Engineer: A tryptophan stands out at this site, on a helix of the target, a primase-like DNA-binding domain-containing protein from Bacillota.

The target sequence is: MTLPDSVKTATEAYKRDSDKIALFFEDALEESPNSEVRTSEVYARYQRWCSANGCYSENARNFKQALTAIARVERKRPRSGGGMTTMLIGYKLTEEEFLLI

The starting minibinder, 69 residues long, is: HHHHERRRYLRRKIRILIRILRRLFRRLRRLRARQKADPSPELARKIRRVARKIKRYRRKLRRAIRELQ

The two are predicted to dock like this:
């Protein structure tokens, strides 16, 4: 069965956006079994990463959806304190480095 | 139309990969300097992780360049 060109184009755009988030994830996150980090913090890092690479960042909802497809994401109370929020489990953010121009 | 979008995507991906590799090479140089000055198993592990990352991203970059050609 052959999909219409418009549906095929939309599917490929979604795939390319997910590929970008996967590149970011591999670049900025490290496995750390006892670690957790707020997805809001991960998203803020992603926005800076996108800006530094001259590309558009997805909205928070789309980013979180893509992140959930890659890794374990849970709504819980963070060990660091505060109320219920969405946490990325088993990962930590790497040191943020200055970018070369 | 579809061809132009694919080429723009590939050019963007290549630009991103180059910037990532630049950061990783800089990090590797700094880690090696720290390891030389004050050796530790932790620094050795970080160096190996960064080196593996560089290998993976270089493969992605070569692949993307071939696809653009």
């Amino acid at each position: 069965m052959t999909l219409p060109d418009s549906v095929k184009t939309a599917t490929e755009a979604y795939k390319r956006d997910s590929d970008k988030i996967a590149l970011f994830f591999e670049d900025a996150l490290e496995e750390s079994p006892n670690s957790e980090v707020r997805t809001s913090e991960v998203y803020a890092r992603y926005q800076r990463w996108c800006s530094a690479n001259g590309c558009y960042s997805e909205n928070a909802r789309n980013f979180k959806q893509a992140l959930t497809a890659i890794a374990r994401v849970e709504r819980k109370r963070p060990r660091s304190g505060g109320g219920m929020t969405t946490m990325l489990i088993g990962y930590k953010l790497t040191e943020e480095e200055f970018l070369l121009i | 139309h579809h061809h132009h979008e694919r080429r723009r995507y590939l050019r963007r991906k290549i630009r991103i990969l180059i910037r990532i590799l630049r950061r990783l090479f800089r990090r590797l140089r700094r880690l090696r300097a720290r390891q030389k000055a004050d050796p530790s198993p932790e620094l050795a592990r970080k160096i190996r992780r960064v080196a593996r990352k560089i290998k993976r991203y270089r493969r992605k970059l070569r692949r993307a360049i071939r696809e653009l050609q």

What surrounds that tryptophan?

Analyst: The target's Trp49 shares the site with Leu23, Ala52 and Asn53, and with many acidic residues: Asp19, Glu26 and Asp27 in helices, Glu30 in a strand, and Glu95 and Glu97 in a loop. The binder faces them with two helices rich in arginine and lysine. All structures and binding effects here come from computation rather than measurement. Each mutant is compared with the reference, the best design so far.

Engineer: What does p.Arg49Tyr do, in the binder's second helix?

Analyst: It is predicted to diminish binding greatly. The binder's Arg49 forms a salt bridge with the target's Glu30, which a neutral tyrosine cannot do. The mutant has no reliable docked position, so the lost charge pairing is a plausible cause rather than a demonstrated one.

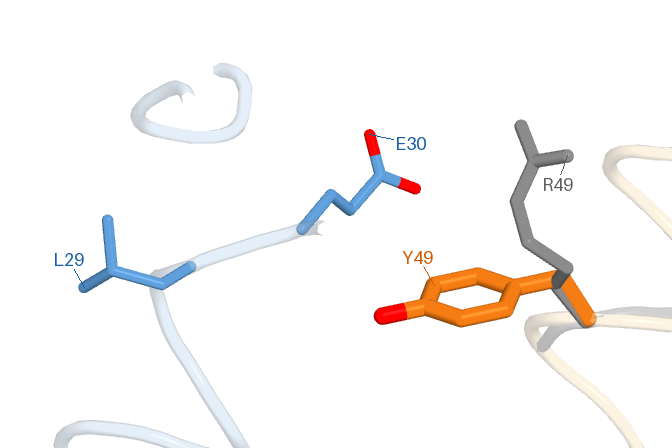
The p.Arg49Tyr mutant is overlaid on the earlier pose near Leu29 and Glu30, with the old side chain gray, the new one orange and target residues blue. The close-ups each come from a single predicted structure, whose polar contacts are dashed; only those that persist from model to model count as bonds in the text.

Engineer: And p.Lys53Ile with p.Tyr57Ser, along the same helix?

Analyst: Predicted binding is sharply reduced. In the reference, Lys53 lies against the target's Asp27 and hydrogen-bonds to its backbone. Tyr57 rests on the target's Glu26 and Asp27, with hydrogen bonds to the backbone of Leu23 and Asp27. Isoleucine has no donor in its side chain and serine has little reach. No convincing complex emerges, and either substitution could be responsible.

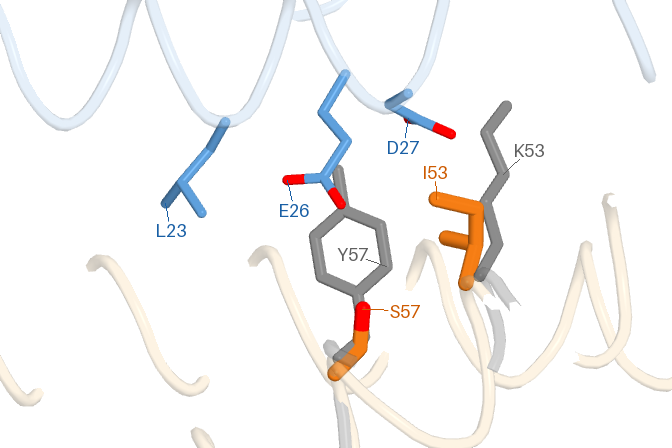
Substitutions p.Lys53Ile and p.Tyr57Ser are overlaid on the earlier pose beside the target's Leu23, Glu26 and Asp27.

Engineer: How does p.Tyr57Phe fare by itself?

Analyst: It is predicted to boost binding greatly, and this mutant becomes the reference. Phenylalanine gives up the backbone hydrogen bonds but keeps the ring against the target's Glu26 and Asp27. Elsewhere, the binder's His2 gains contact with the target's Thr9, and its Lys13 with the target's Leu23. I infer that the ring is the useful part, and that the hydroxyl may cost more to strip of water than its bonds repay.

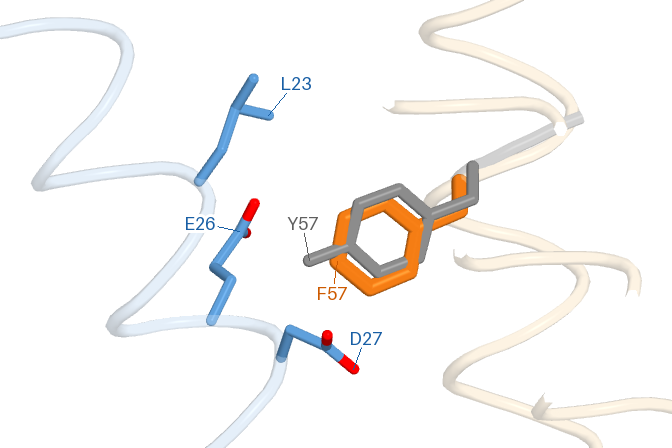
Substitution p.Tyr57Phe is shown with the target's Leu23, Glu26 and Asp27.

Engineer: What about p.Ile16Arg, in the first helix?

Analyst: Predicted binding falls a long way. The binder's Ile16 nestles against the target's Trp49, Asn53 and Cys55. Arginine holds no lasting contact, and the binder docks differently. A compact hydrophobic side chain probably suits this uncharged patch better than a long, charged one.

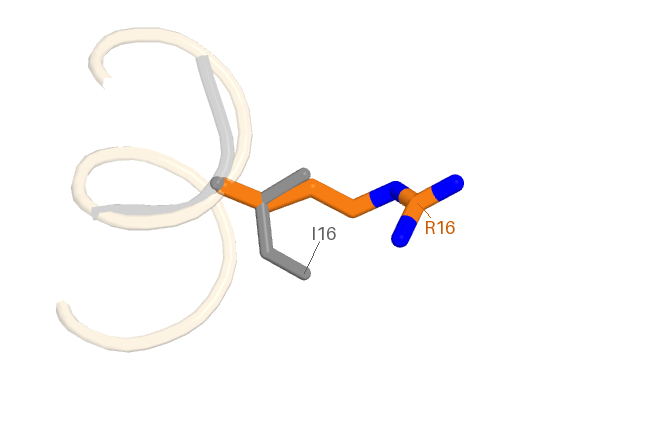
For p.Ile16Arg, the old binder is overlaid on the new pose, with no target residue near enough to draw.

Engineer: What follows from p.Arg23Pro, in the middle of that helix?

Analyst: A large loss of binding is predicted. The binder's Arg23 makes a salt bridge with the target's Asp27 and leans on Glu97, whereas the mutant cannot be placed with confidence. Proline removes the charge and also tends to break helices, so both effects may contribute.

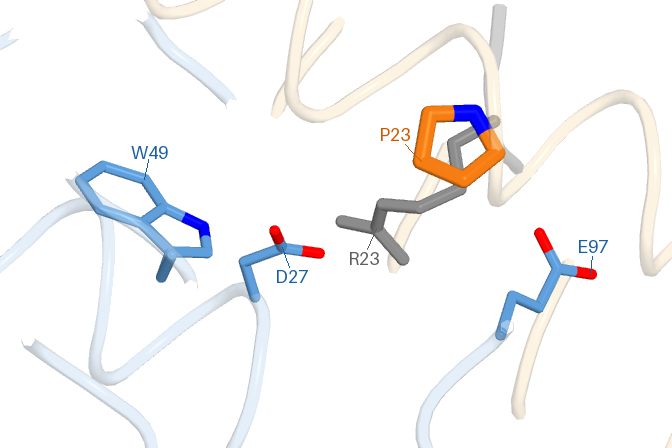
The p.Arg23Pro mutant is overlaid on the earlier pose near the target's Asp27, Trp49 and Glu97.

Engineer: And p.Arg27Leu, one turn farther on?

Analyst: Predicted binding is essentially unchanged, so the reference stays. The binder's Arg27 pairs with the target's Glu95 and lies against Glu97, which leucine only grazes. The binder's Arg49 also stops packing against the target's Glu30. These losses seem to cost little, perhaps because a salt bridge to a loop competes with water and limits the loop's motion.

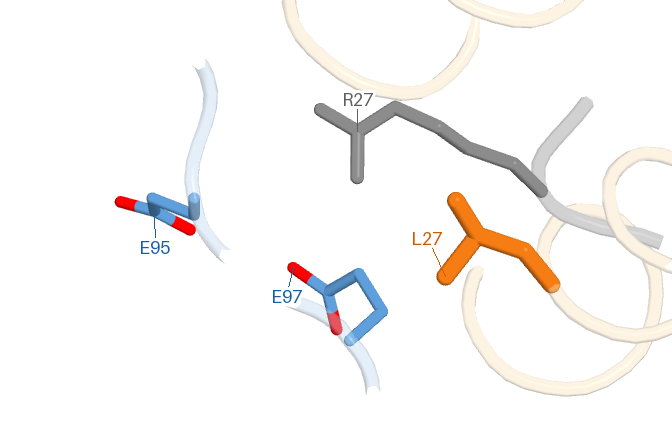
Substitution p.Arg27Leu is shown with the target's Glu95 and Glu97.

Engineer: What happens with p.Arg49His and p.Phe57Arg together?

Analyst: The pair is predicted to diminish binding heavily. Histidine is shorter than arginine and mostly neutral, a poor replacement in the salt bridge to the target's Glu30. Arginine at 57 might seem to suit the target's Glu26 and Asp27, but it removes the ring that rests on them. No dependable pose results, and the two effects cannot be separated.

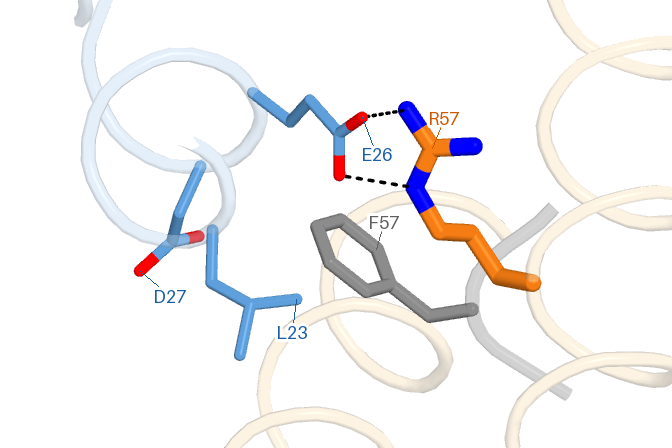
Substitution p.Phe57Arg is shown with the target's Leu23, Glu26 and Asp27.

Engineer: How about p.Ile20His with p.Phe57Lys, one in each helix?

Analyst: Predicted binding is much reduced. The binder's Ile20 sits against the target's Asp27 and Trp49, and Phe57 against Glu26 and Asp27. Both hydrophobic side chains become polar, and the mutant's placement is uncertain. Lost nonpolar packing is a reasonable explanation, though this does not show how much Ile20 matters alone.

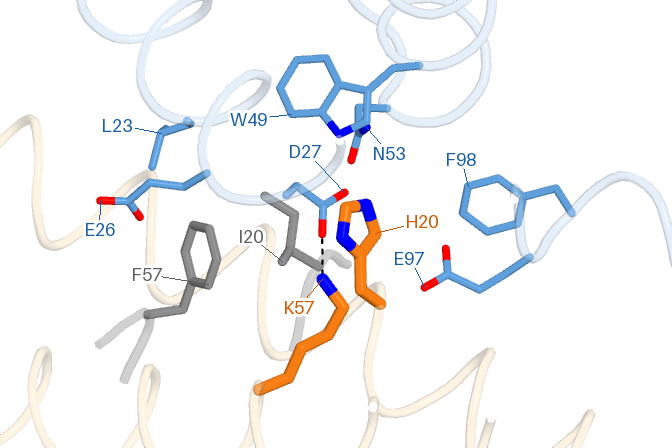
Substitutions p.Ile20His and p.Phe57Lys are shown among target residues including Leu23, Glu26, Asp27 and Trp49.

Engineer: What comes of p.Glu5Arg, early in the first helix, with p.Lys46Arg in the second?

Analyst: Predicted binding stays about level, and neither is kept. The binder's Glu5 only brushes the target's Arg16, and its replacement brushes Thr9. The binder's Lys46 has a marginal contact with the target's Glu95, while arginine there has no persistent partner. Both positions appear peripheral, with little to lose.

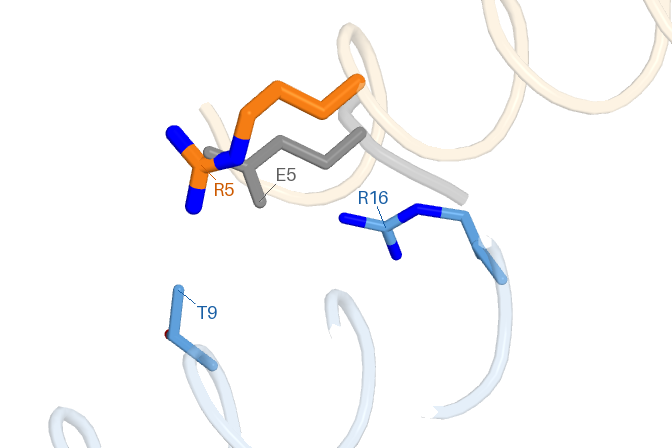
Substitution p.Glu5Arg is shown with the target's Thr9 and Arg16.

Engineer: And p.Arg49Ser combined with p.Phe57Asn?

Analyst: That combination is predicted to diminish binding severely. The binder shifts to another pose, where Ser49 has no stable contact and Asn57 scarcely reaches the target's Glu26. Short polar side chains presumably replace neither the salt bridge to Glu30 nor the ring's broad contact, but their shares of the loss are unknown.

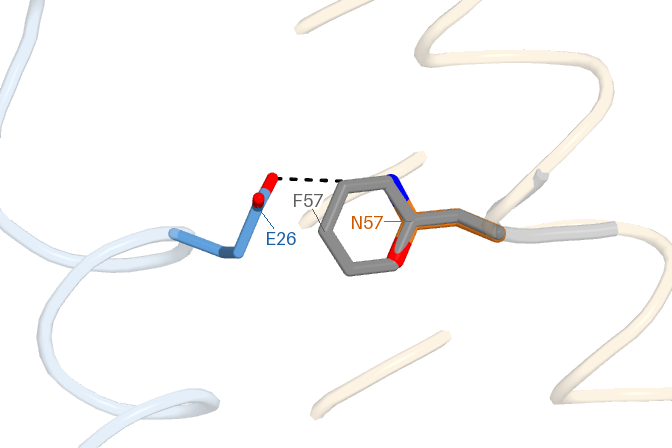
For p.Phe57Asn, the old binder is overlaid on the new pose beside the target's Glu26.

Engineer: What does p.Arg19Trp do, in the first helix?

Analyst: Predicted binding drops steeply. The binder's Arg19 lies against the target's Asn53 and hydrogen-bonds to the backbone of Ala52 and Asn53. With tryptophan, no trustworthy arrangement appears. Its large, rigid double ring may be hard to fit against this end of the target's helix.

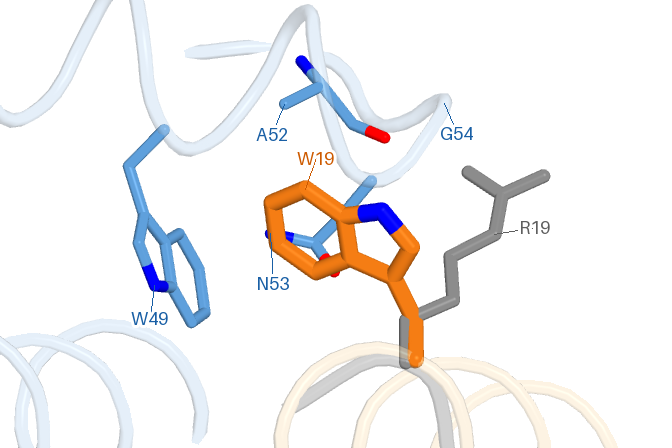
The p.Arg19Trp mutant is overlaid on the earlier pose near the target's Trp49, Ala52, Asn53 and Gly54.

Engineer: What about p.Arg23Tyr alongside p.Phe57His?

Analyst: Predicted binding is reduced by a wide margin. Tyrosine cannot keep the salt bridge from the binder's Arg23 to the target's Asp27, and histidine puts a smaller, more polar ring where Phe57 meets Glu26 and Asp27. The docking becomes unreliable, and either change could account for that.

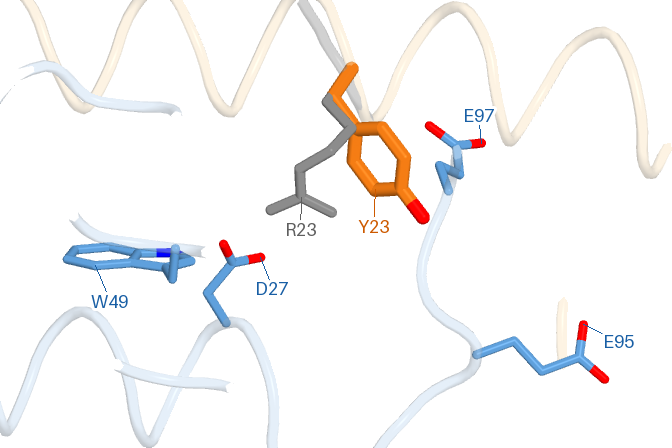
The p.Arg23Tyr substitution is overlaid on the earlier pose near the target's Asp27, Trp49, Glu95 and Glu97.

Engineer: How does p.Arg56His fare, in the second helix?

Analyst: It is predicted to diminish binding greatly. The binder's Arg56 makes only a glancing contact with the target's Glu26 in the reference, yet the mutant lacks a credible pose. That contact does not explain so large an effect. Longer-range attraction to the acidic surface may matter, since these residues form a salt bridge in the starting design.

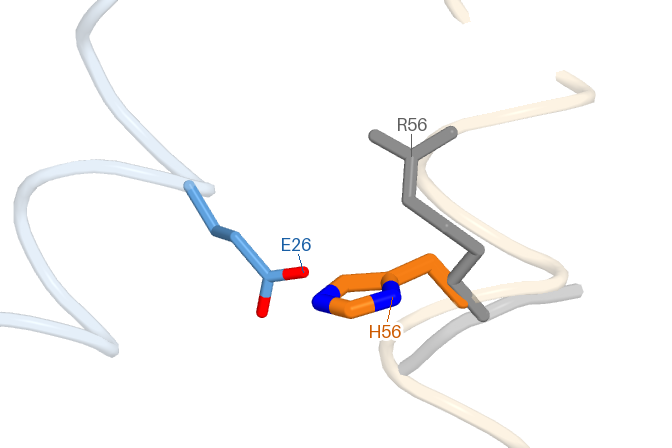
The p.Arg56His mutant is overlaid on the earlier pose beside the target's Glu26.

Engineer: And p.Phe57Gln on its own?

Analyst: Predicted binding is far weaker. The ring against the target's Glu26 and Asp27 gives way to a flexible polar side chain, and no well-defined complex remains. Because this substitution comes alone, it ties the loss to position 57. Together with the tyrosine comparison, it suggests that nonpolar surface counts for more here than hydrogen bonding, even beside acidic residues.

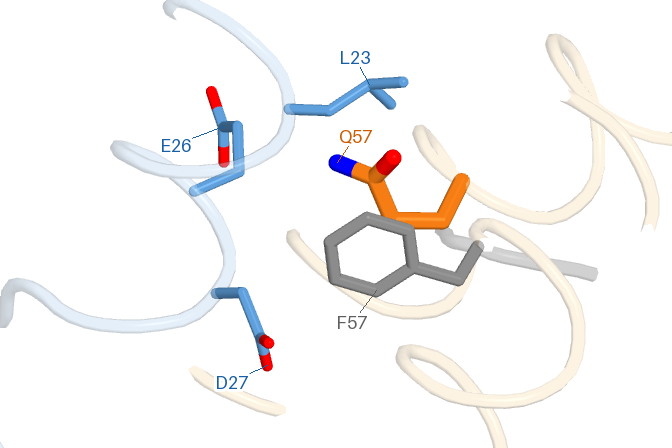
Substitution p.Phe57Gln is shown with the target's Leu23, Glu26 and Asp27.

Engineer: What happens with p.Arg6Asp and p.Arg26Trp, both in the first helix?

Analyst: Predicted binding is improved, and both are carried into the new reference. The binder's Arg6 sits close to the target's Arg16, like charge against like, whereas Asp6 forms a salt bridge with it. At binder position 26, a faint contact with the target's Glu97 becomes a faint one with Leu100. The binder's His2 loses its packing against the target's Thr9. Turning repulsion into attraction is an appealing explanation, but neither substitution is tested alone.

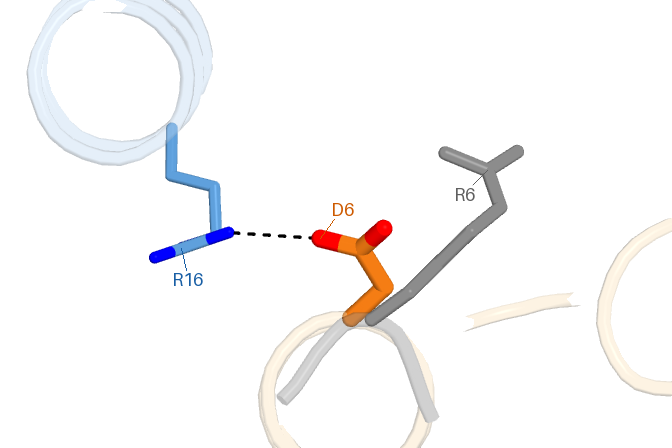
Substitution p.Arg6Asp is shown with the target's Arg16.

Engineer: What does p.Arg19His do?

Analyst: Predicted binding is about the same, and the reference keeps its arginine. In this background the binder's Arg19 rests against the target's Ala52 and Asn53, and histidine does likewise. Given the tryptophan result, fit seems more important here than positive charge, although the two mutants come from different references.

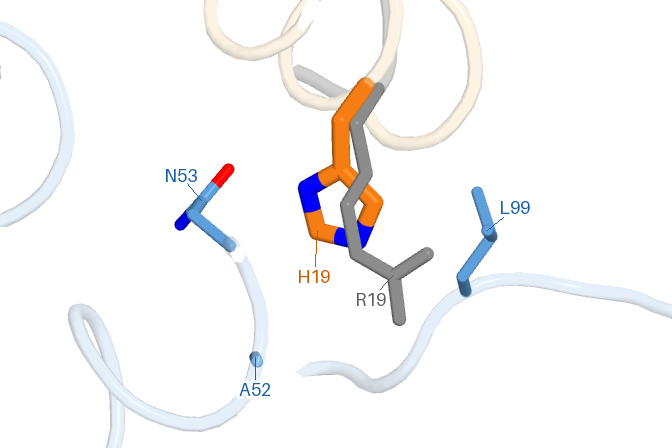
Substitution p.Arg19His is shown with the target's Ala52, Asn53 and Leu99.

Engineer: Which design is best overall?

Analyst: The one carrying p.Tyr57Phe, p.Arg6Asp and p.Arg26Trp. Its predicted binding is greatly improved over the start, and its interface is modelled with confidence.

Its sequence is: HHHHEDRRYLRRKIRILIRILRRLFWRLRRLRARQKADPSPELARKIRRVARKIKRFRRKLRRAIRELQ

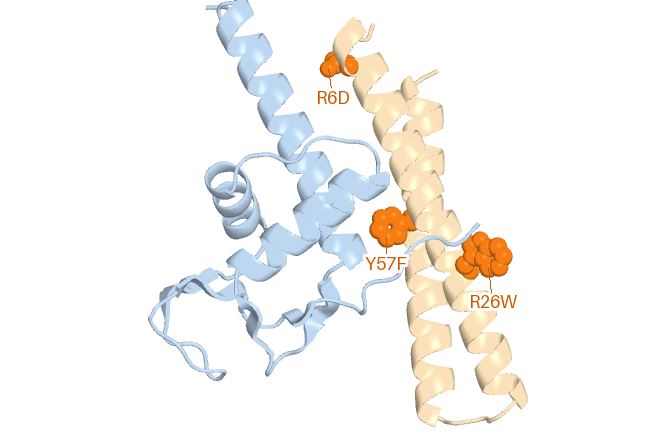
The final complex is shown with the target pale blue, the binder pale orange and the side chains that differ from the start as orange spheres.

Engineer: So what does this target want from a binder?

Analyst: The predictions favor hydrophobic packing flanked by well-placed charges. That means phenylalanine at binder position 57, against the target's Glu26 and Asp27, and a compact hydrophobic residue at 16, against Trp49 and Asn53. Isoleucine at 20 looks worth keeping, though it is never changed alone.

They also favor the binder's Arg23, Arg49 and Arg56 facing the target's Asp27, Glu30 and Glu26, respectively. The binder's Lys53 contacts Asp27 and its Lys60 pairs with Glu26, but their individual worth is untested. Opposite the target's Arg16, an acidic residue at 6 appears suitable, on evidence shared with Trp26. There is more latitude at binder positions 5, 27 and 46, and 19 accepts arginine or histidine.

The predictions argue against polar or charged replacements for Phe57, arginine at 16, tryptophan at 19, proline at 23, and giving up the arginines at 49 and 56.